# Notebook: a 71-residue minibinder against a Leviviricetes coat protein

Target, coat protein from Leviviricetes: MSLAASLTLKNEAASNRTFVETIVQPNGRTRLDSATSLQTPTKLVISHSTSGTGDGLVDRHLIQATRVELDSNGVPFTTIVNLTIAVPRKSTSNTTVYDLVSFIKDLIDTGGVKSADLDAILLGQS

Starting binder: SSEEEAEEAREEALLRQYLELARNAYKNIGRLIREGRSPEEVREYIAAMAAFLAKNEPQFLEIVARRRRRQ

A model of the two together, with the target as the first chain:
């Protein structure tokens, strides 16, 4: 069983955007925001890999959002936001992942709107 | 000129991307059916993909028209 082929997510303005599967591979899927053009797409990639051996096996998950825009000369440039999750296979519960994701969410999202801390991070603060 | 070559390359890439999108839509509909996805999910995917293709059709047709004038 996999995620929905047409995945509906809210943007920063709380409007719905539907990401439709385009490229499907054994280890991951590429979806495109159907409200954007192919020249300047918004893309969502969800993919998985496993590394290591034996007790050192780690499952890795990438959630990547990208957007292509054109500058005033029509030259494309890309912005990327990634969330990567690396889970040792010896882990006995998903609770640690839930906790860690919750901290990141709280840092960057104040009630569904970008936070002041996200703005500070974009200015290079830590 | 190098500017003209870059523009032609972008047009060719967009042409390929549109055709690939249409091909992927066909492939994915077949896959969703083979996976036993609900009729509702398949219909939703078809509708969303059709809307996406329609949104990009004007740019695609403009490129096709330009290429035909060059022949």

Every structure and every outcome below comes from a structure prediction model; no assay has measured any of it.

## Around the target's Leu38 and the strand at Glu21

The first variant makes four swaps in the binder: Q17S, R37T, E41L and N56F. Gln17, on helix 1, only grazes the target's Leu38. Arg37, in the loop between the helices, hydrogen-bonds to Ser2 and sits near the like-charged Arg29. On helix 2, the side chain of Glu41 hydrogen-bonds to the backbone of Ala5, while Asn56 does the same at Leu38 and also rests against it. The modelled interaction gets much weaker, and the starting design stays the incumbent. No trustworthy placement emerges, so there are no new contacts to read. One possible factor is that leucine and phenylalanine cannot make the side-chain hydrogen bonds that Glu41 and Asn56 made.

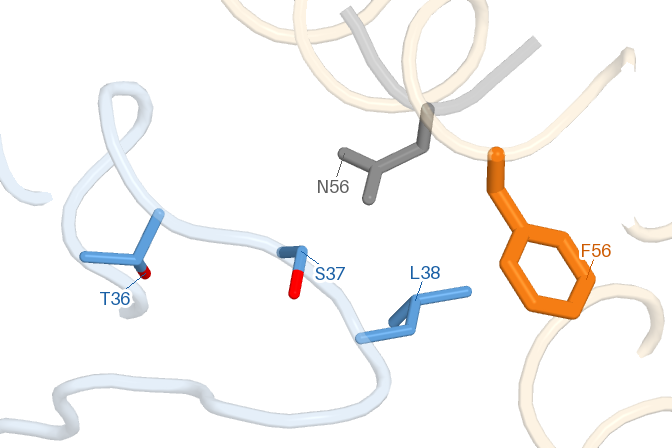
Close-up of N56F near the target's Thr36, Ser37 and Leu38, with the old side chain gray, the new one orange and the target's residues blue. Throughout, dashed lines are the polar contacts of just the one model drawn; the discussion ignores those that don't recur across predictions.

The next variant pairs Q17D with N28F, both on helix 1. Gln17 has its slight brush with Leu38; Asn28 hydrogen-bonds through its side chain to the backbone of the target's Glu21 and Thr22. By the model, this version is far less likely to bind, and the incumbent stands. The pose is too uncertain to show what Asp17 or Phe28 does. Phenylalanine has no polar group to replace Asn28's bonds, which may contribute.

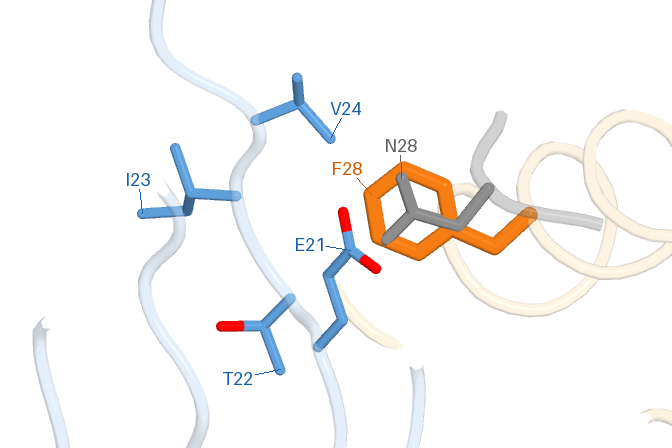
Close-up of N28F beside the target's Glu21, Thr22, Ile23 and Val24.

## The binder's turn, Arg31 and the target's 34–39 loop

Here the swaps are R37Y in the turn and K55T on helix 2. Arg37 has its hydrogen bond to Ser2, and Lys55 lies against Ala35 and Thr36. The modelled interaction gets weaker, though not drastically, and neither swap is kept. Tyr37 merely skims Ser2, Leu3 and Ala5. Thr55 hydrogen-bonds to the backbone of Ser34 and touches Ala35. Elsewhere, Asn24 gains a bond to the backbone of Thr22 and Asn56 one to that of Thr36, but Asn28 loses its bond at Thr22, Glu41 its bond at Ala5, and Glu35 its salt bridge with Arg29. The lost polar contacts may outweigh the new ones.

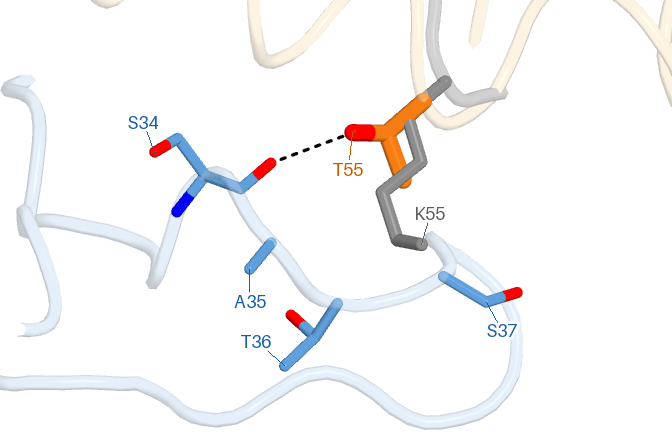
Close-up of K55T by the target's Ser34, Ala35, Thr36 and Ser37.

R31K and E44D come next. Arg31, on helix 1, forms a salt bridge with the target's Glu21 and lies along Val24, with the like-charged Arg29 close by. Glu44, on helix 2, has only glancing contact with Ser6. The prediction falls a long way, and the incumbent is unchanged. The model gives no dependable position for either new side chain. Lysine keeps arginine's positive charge and aspartate keeps glutamate's negative one, so the old contacts do not readily explain so large a drop.

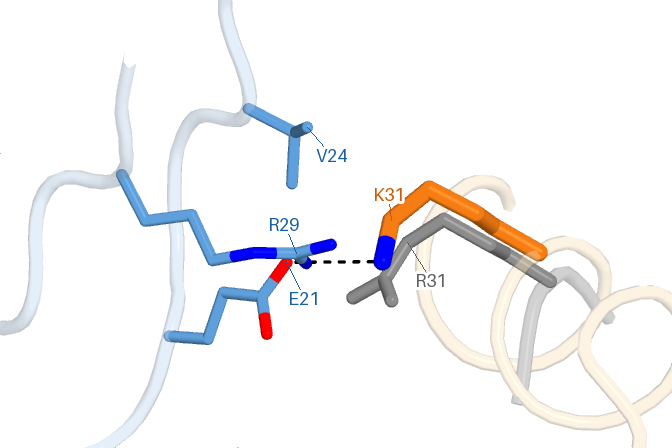
Close-up of R31K near the target's Glu21, Val24 and Arg29.

K55T returns, now with S38P in the turn. The binder's Ser38 has no steady contact with the target; Lys55 still leans on Ala35 and Thr36. This variant is more likely to bind, by the model, and becomes the incumbent with both swaps. Thr55 again bonds to the backbone of Ser34, and Pro38 touches nothing on the target. Glu41 now also meets Ala4, and Asn56 adds a bond to the backbone of Thr36. Glu35 loses its salt bridge with Arg29, and Arg37 moves out of that residue's reach. Since Thr55 made the same bond in the weaker R37Y variant, the partner swap probably matters: proline may stiffen the turn, but its effect is not isolated.

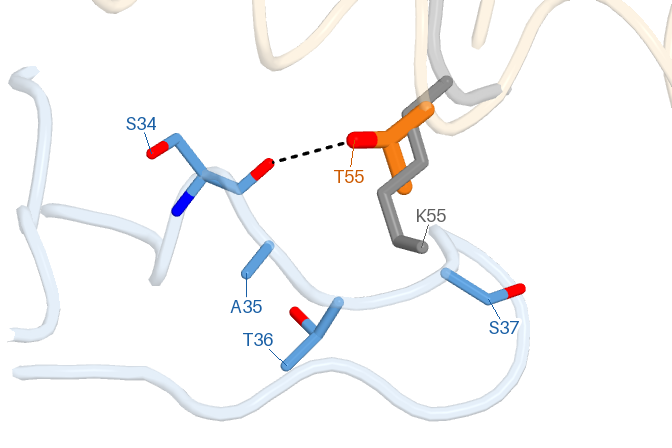
Close-up of K55T with S38P also present, by the target's Ser34, Ala35, Thr36 and Ser37.

## Arg31, helix 2 and the target's first residues

R31K reappears, this time beside F52I. Arg31 holds its salt bridge with Glu21, and Phe52, on helix 2, covers Val20, Leu32, Ser34 and Leu38. The modelled interaction becomes much weaker, and both swaps are dropped. Again there is no reliable pose. Isoleucine is still greasy and lysine still positive, so the contacts leave the size of the fall unexplained. R31K has now appeared in two steep falls, but never alone.

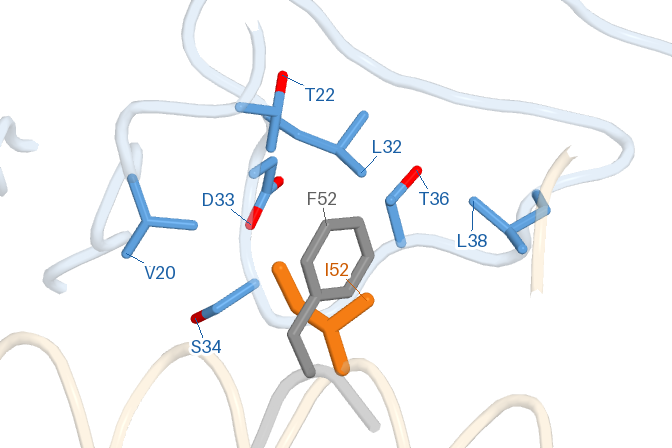
Close-up of F52I among the target's Val20, Thr22, Leu32, Asp33, Ser34, Thr36 and Leu38.

The swaps in this variant are N24G and E41F. Asn24, on helix 1, rests on the target's Thr22. Glu41 touches Ala4 and hydrogen-bonds to the backbone of Ala5. Binding is predicted to be far less likely, so the incumbent remains. Neither new residue can be placed with confidence. Phe41 cannot make Glu41's hydrogen bond, a plausible part of the loss, though N24G could matter as well.

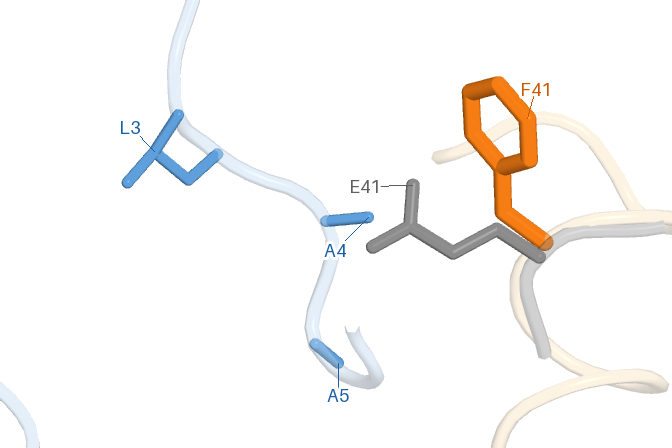
Close-up of E41F near the target's Leu3, Ala4 and Ala5.

Helix 2 now takes Y45W and N56H. Tyr45 nestles against Ala5, Val20 and Glu21 and also hydrogen-bonds to the backbone of Glu21. Asn56 bonds to the backbone of Thr36 and Leu38 while touching Ser37 and Leu38. The model marks this pair down heavily, and it goes no further. The new contacts cannot be resolved. Tryptophan is bulkier than tyrosine and may crowd this site, but N56H is not ruled out as the cause.

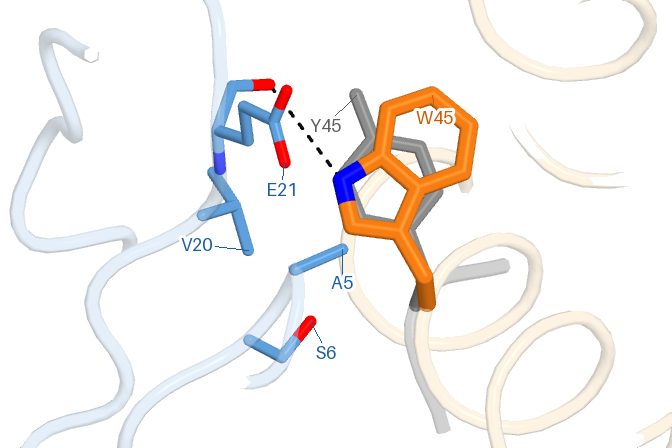
Close-up of Y45W near the target's Ala5, Ser6, Val20 and Glu21.

Four swaps arrive together: L14Y, R31L, E41Y and N56Q. Leu14, on helix 1, rests on Gln39; Arg31, Glu41 and Asn56 have the contacts already described. The modelled interaction is essentially unchanged, and the incumbent is retained. Tyr14 meets Leu38 instead of Gln39. Leu31 keeps Val24 but loses the salt bridge with Glu21. Tyr41 touches Ala4, Ala5 and Glu21 and hydrogen-bonds to Glu21, while Gln56 preserves both backbone bonds and the contact with Leu38. Leu21 gains Thr22, and Asn28 and Leu32 gain Val24; Asn28 loses its bond to the backbone of Glu21, and Leu32 and Tyr45 lose Ala5. Tyr41, both aromatic and polar, may offset some of what Leu31 gives up.

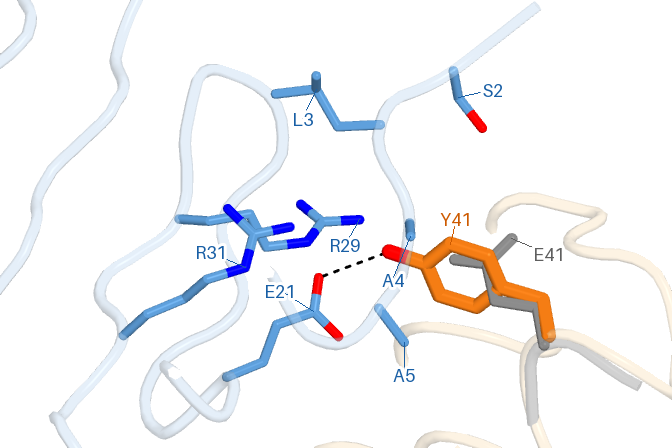
Close-up of E41Y, with the old binder laid onto the new pose, near the target's Ala4, Ala5, Glu21 and Arg29.

## Helix 1 facing Leu38 and Glu21

Neighboring residues change in Q17Y and Y18N. Gln17 barely reaches the target's Leu38, whereas Tyr18 rests squarely on it. By the model, binding becomes far less likely, and the incumbent holds. No firm contacts can be assigned to Tyr17 or Asn18. Asparagine is smaller and more polar than tyrosine, likely a poorer partner for greasy Leu38, but the swaps are not separated.

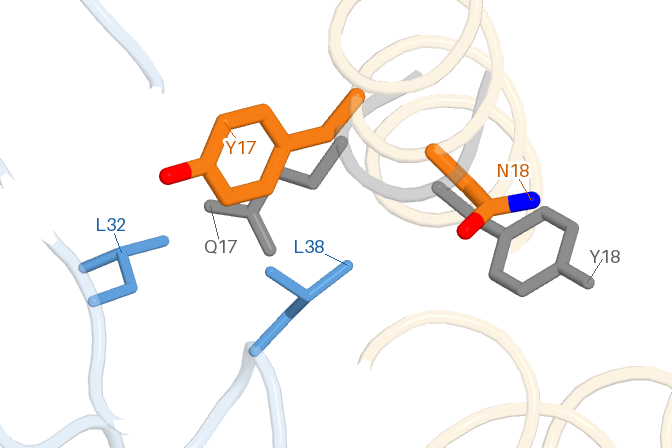
Close-up of Q17Y and Y18N near the target's Leu32 and Leu38.

N28K is tried with E44Q. Asn28 uses its side chain to bond to the backbone of Glu21 and Thr22; Glu44 grazes Ser6. The modelled interaction gets plainly weaker, and the incumbent stays. Lys28 forms a salt bridge with Glu21 and lies against it, close to the like-charged Arg29. Gln44 still only grazes Ser6. Arg31 loses its salt bridge with Glu21 and its contacts with Val24 and Arg29. Arg37 gains a bond to the backbone of Ser2, Ala48 reaches Thr18, and Thr55 reaches Ala35. Lys28 may simply take over Arg31's charged partner while giving up Asn28's backbone bonds.

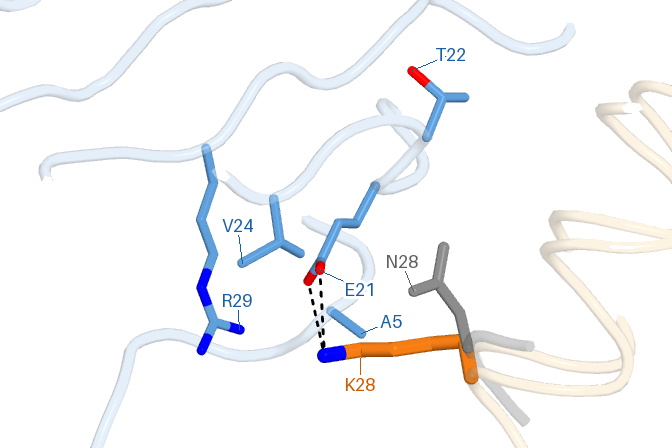
Close-up of N28K near the target's Ala5, Glu21, Thr22, Val24 and Arg29.

A25G on helix 1 and V64M on helix 2 both lie away from the interface: neither Ala25 nor Val64 has steady contact with the target. The modelled interaction gets stronger, and both swaps join the incumbent. Gly25 and Met64 make no steady target contact either, so the interface does not explain the gain or show which swap matters.

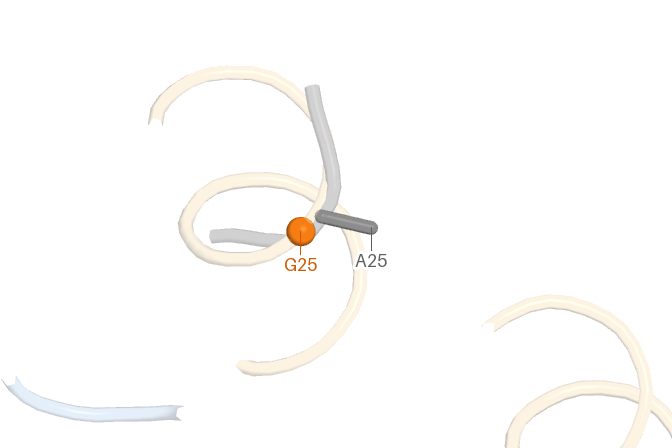
Close-up of A25G, with no target residue close enough to be drawn.

## Both helices against Val20, Glu21 and Leu38

Two aromatic positions change in Y18F and F52S. Tyr18 rests on Leu38; Phe52 spans Val20, Leu32, Ser34 and Leu38. The model sees no real difference, and the incumbent is kept. Phe18 just reaches Leu38, and Ser52 touches only Ser34. Ala48 gains Val20, and Thr55 gains Ala35 and Thr36, while Asn24 loses its bond to the backbone of Thr22 and Asn56 its bond to that of Thr36. The smaller serine may let neighboring residues come closer, balancing the lost surface.

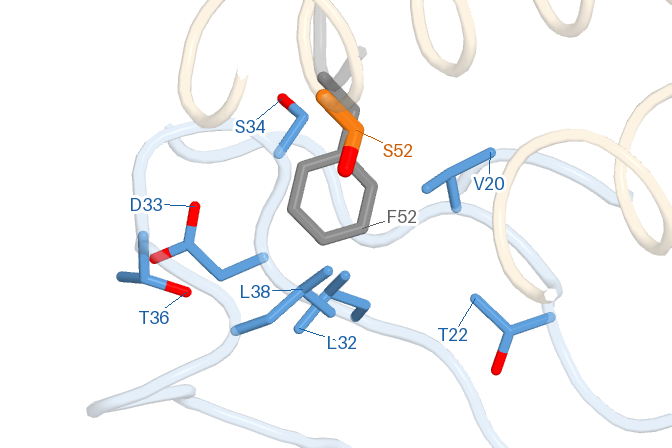
Close-up of F52S among the target's Val20, Thr22, Leu32, Asp33, Ser34, Thr36 and Leu38.

L21M, N28G, R31E and E44D form the next variant. Leu21, on helix 1, sits on Leu38; Asn28 bonds to the backbone of Glu21; Arg31 pairs with Glu21; Glu44 grazes Ser6. The prediction drops sharply, leaving the incumbent in place. There is no dependable pose to inspect. Glu31 would bring negative charge toward the target's Glu21, a likely source of repulsion, though three other swaps accompany it.

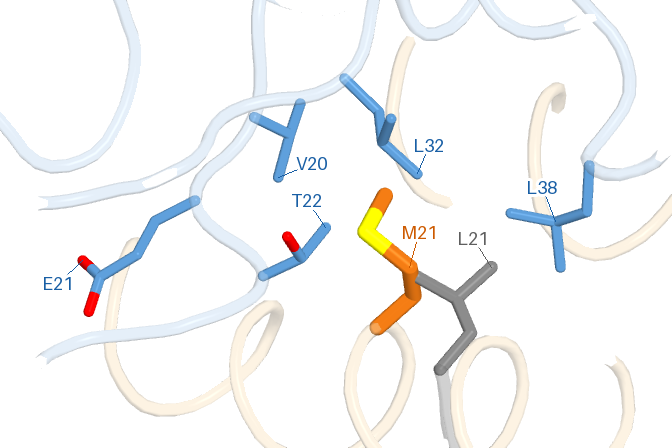
Close-up of L21M near the target's Val20, Glu21, Thr22, Leu32 and Leu38.

Another foursome follows: L21H, E41L, E44S and Q59R. Leu21 covers Leu38, Glu41 holds Ala4 and the backbone of Ala5, Glu44 skims Ser6, and Gln59, on helix 2, hydrogen-bonds to Gln39. The modelled interaction again becomes much weaker, and nothing is carried forward. The model cannot settle where the new side chains go. Histidine is more polar than leucine and may suit Leu38 less well, but the blame cannot be assigned.

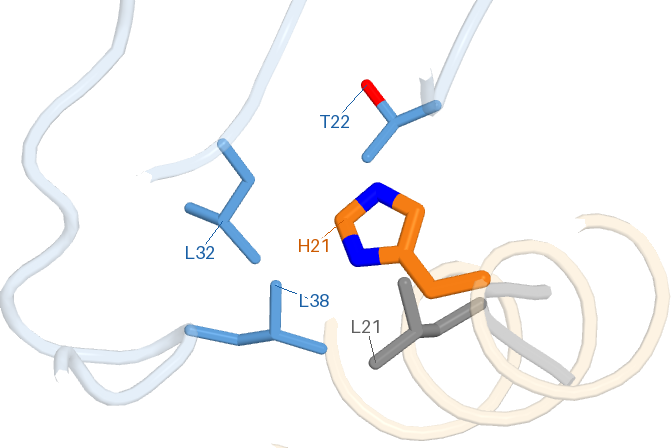
Close-up of L21H near the target's Thr22, Leu32 and Leu38.

Y18F and F52S return, accompanied by E8I on helix 1 and V42T on helix 2. Tyr18 and Phe52 have the contacts described before; Glu8 and Val42 have no steady ones with the target. This variant is more likely to bind, by the model, and all four swaps enter the incumbent. Phe18 rests on Leu38 and Ser52 on Ser34, while Ile8 and Thr42 stay clear of the target. Leu21 gains Leu32, Arg37 a bond to the backbone of Ser2, and Thr55 contact with Thr36; Asn24 and Asn56 lose their bonds to the backbone of Thr22 and Thr36. Y18F and F52S alone changed nothing overall, so E8I, V42T or both seem to matter, for reasons the contacts do not show.

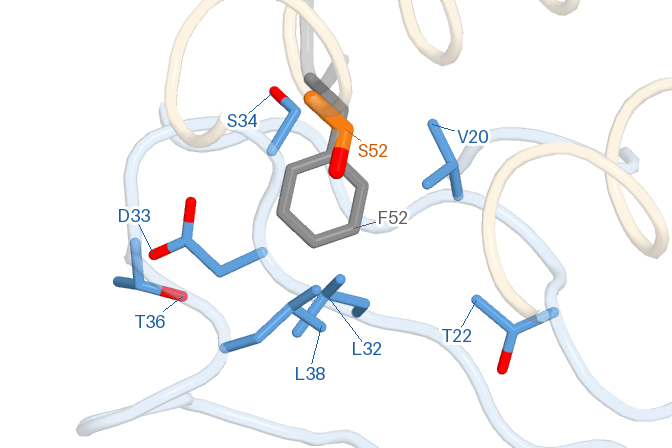
Close-up of F52S with E8I, Y18F and V42T also present, among the target's Val20, Leu32, Ser34 and Leu38.

The last incumbent is the overall best, and the model rates it far more likely to bind than the starting design. It carries E8I, Y18F, A25G, S38P, V42T, F52S, K55T and V64M.

Final binder: SSEEEAEIAREEALLRQFLELARNGYKNIGRLIREGRPPEETREYIAAMAASLATNEPQFLEIMARRRRRQ

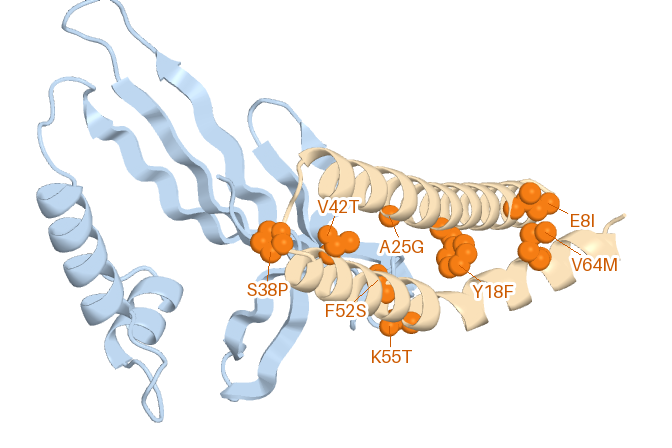
The whole final complex, target pale blue and binder pale orange, with the side chains that differ from the start shown as orange spheres.

## What this target wants from a binder

The predictions favor greasy side chains on helix 1 facing the target's Leu38: leucine at 21 and an aromatic residue at 18. Leucine serves at 14, where tyrosine was tolerated in a mixed variant.

Toward the strand at Glu21 and Thr22, they favor asparagine at 28; phenylalanine, lysine and glycine all came with weaker predictions, though never alone. Arginine at 31 pairs with Glu21, yet leucine was tolerated among other swaps, so that salt bridge may not be essential. Lysine and glutamate at 31 appeared only in steep falls.

On helix 2, position 41 seems to want a side chain that is able to hydrogen-bond near Ala5 and Glu21: glutamate or tyrosine, rather than leucine or phenylalanine. Tyrosine at 45 fills the site by Ala5 and Val20. Near the 34–39 loop, threonine at 55 and asparagine or glutamine at 56 reach the backbone, and a large aromatic at 52 is not required.

The safest course is to avoid removing those polar groups, placing negative charge opposite Glu21, or changing several contact residues at once. Swaps away from the interface also deserve attention: some accompanied predicted gains that the contacts cannot explain.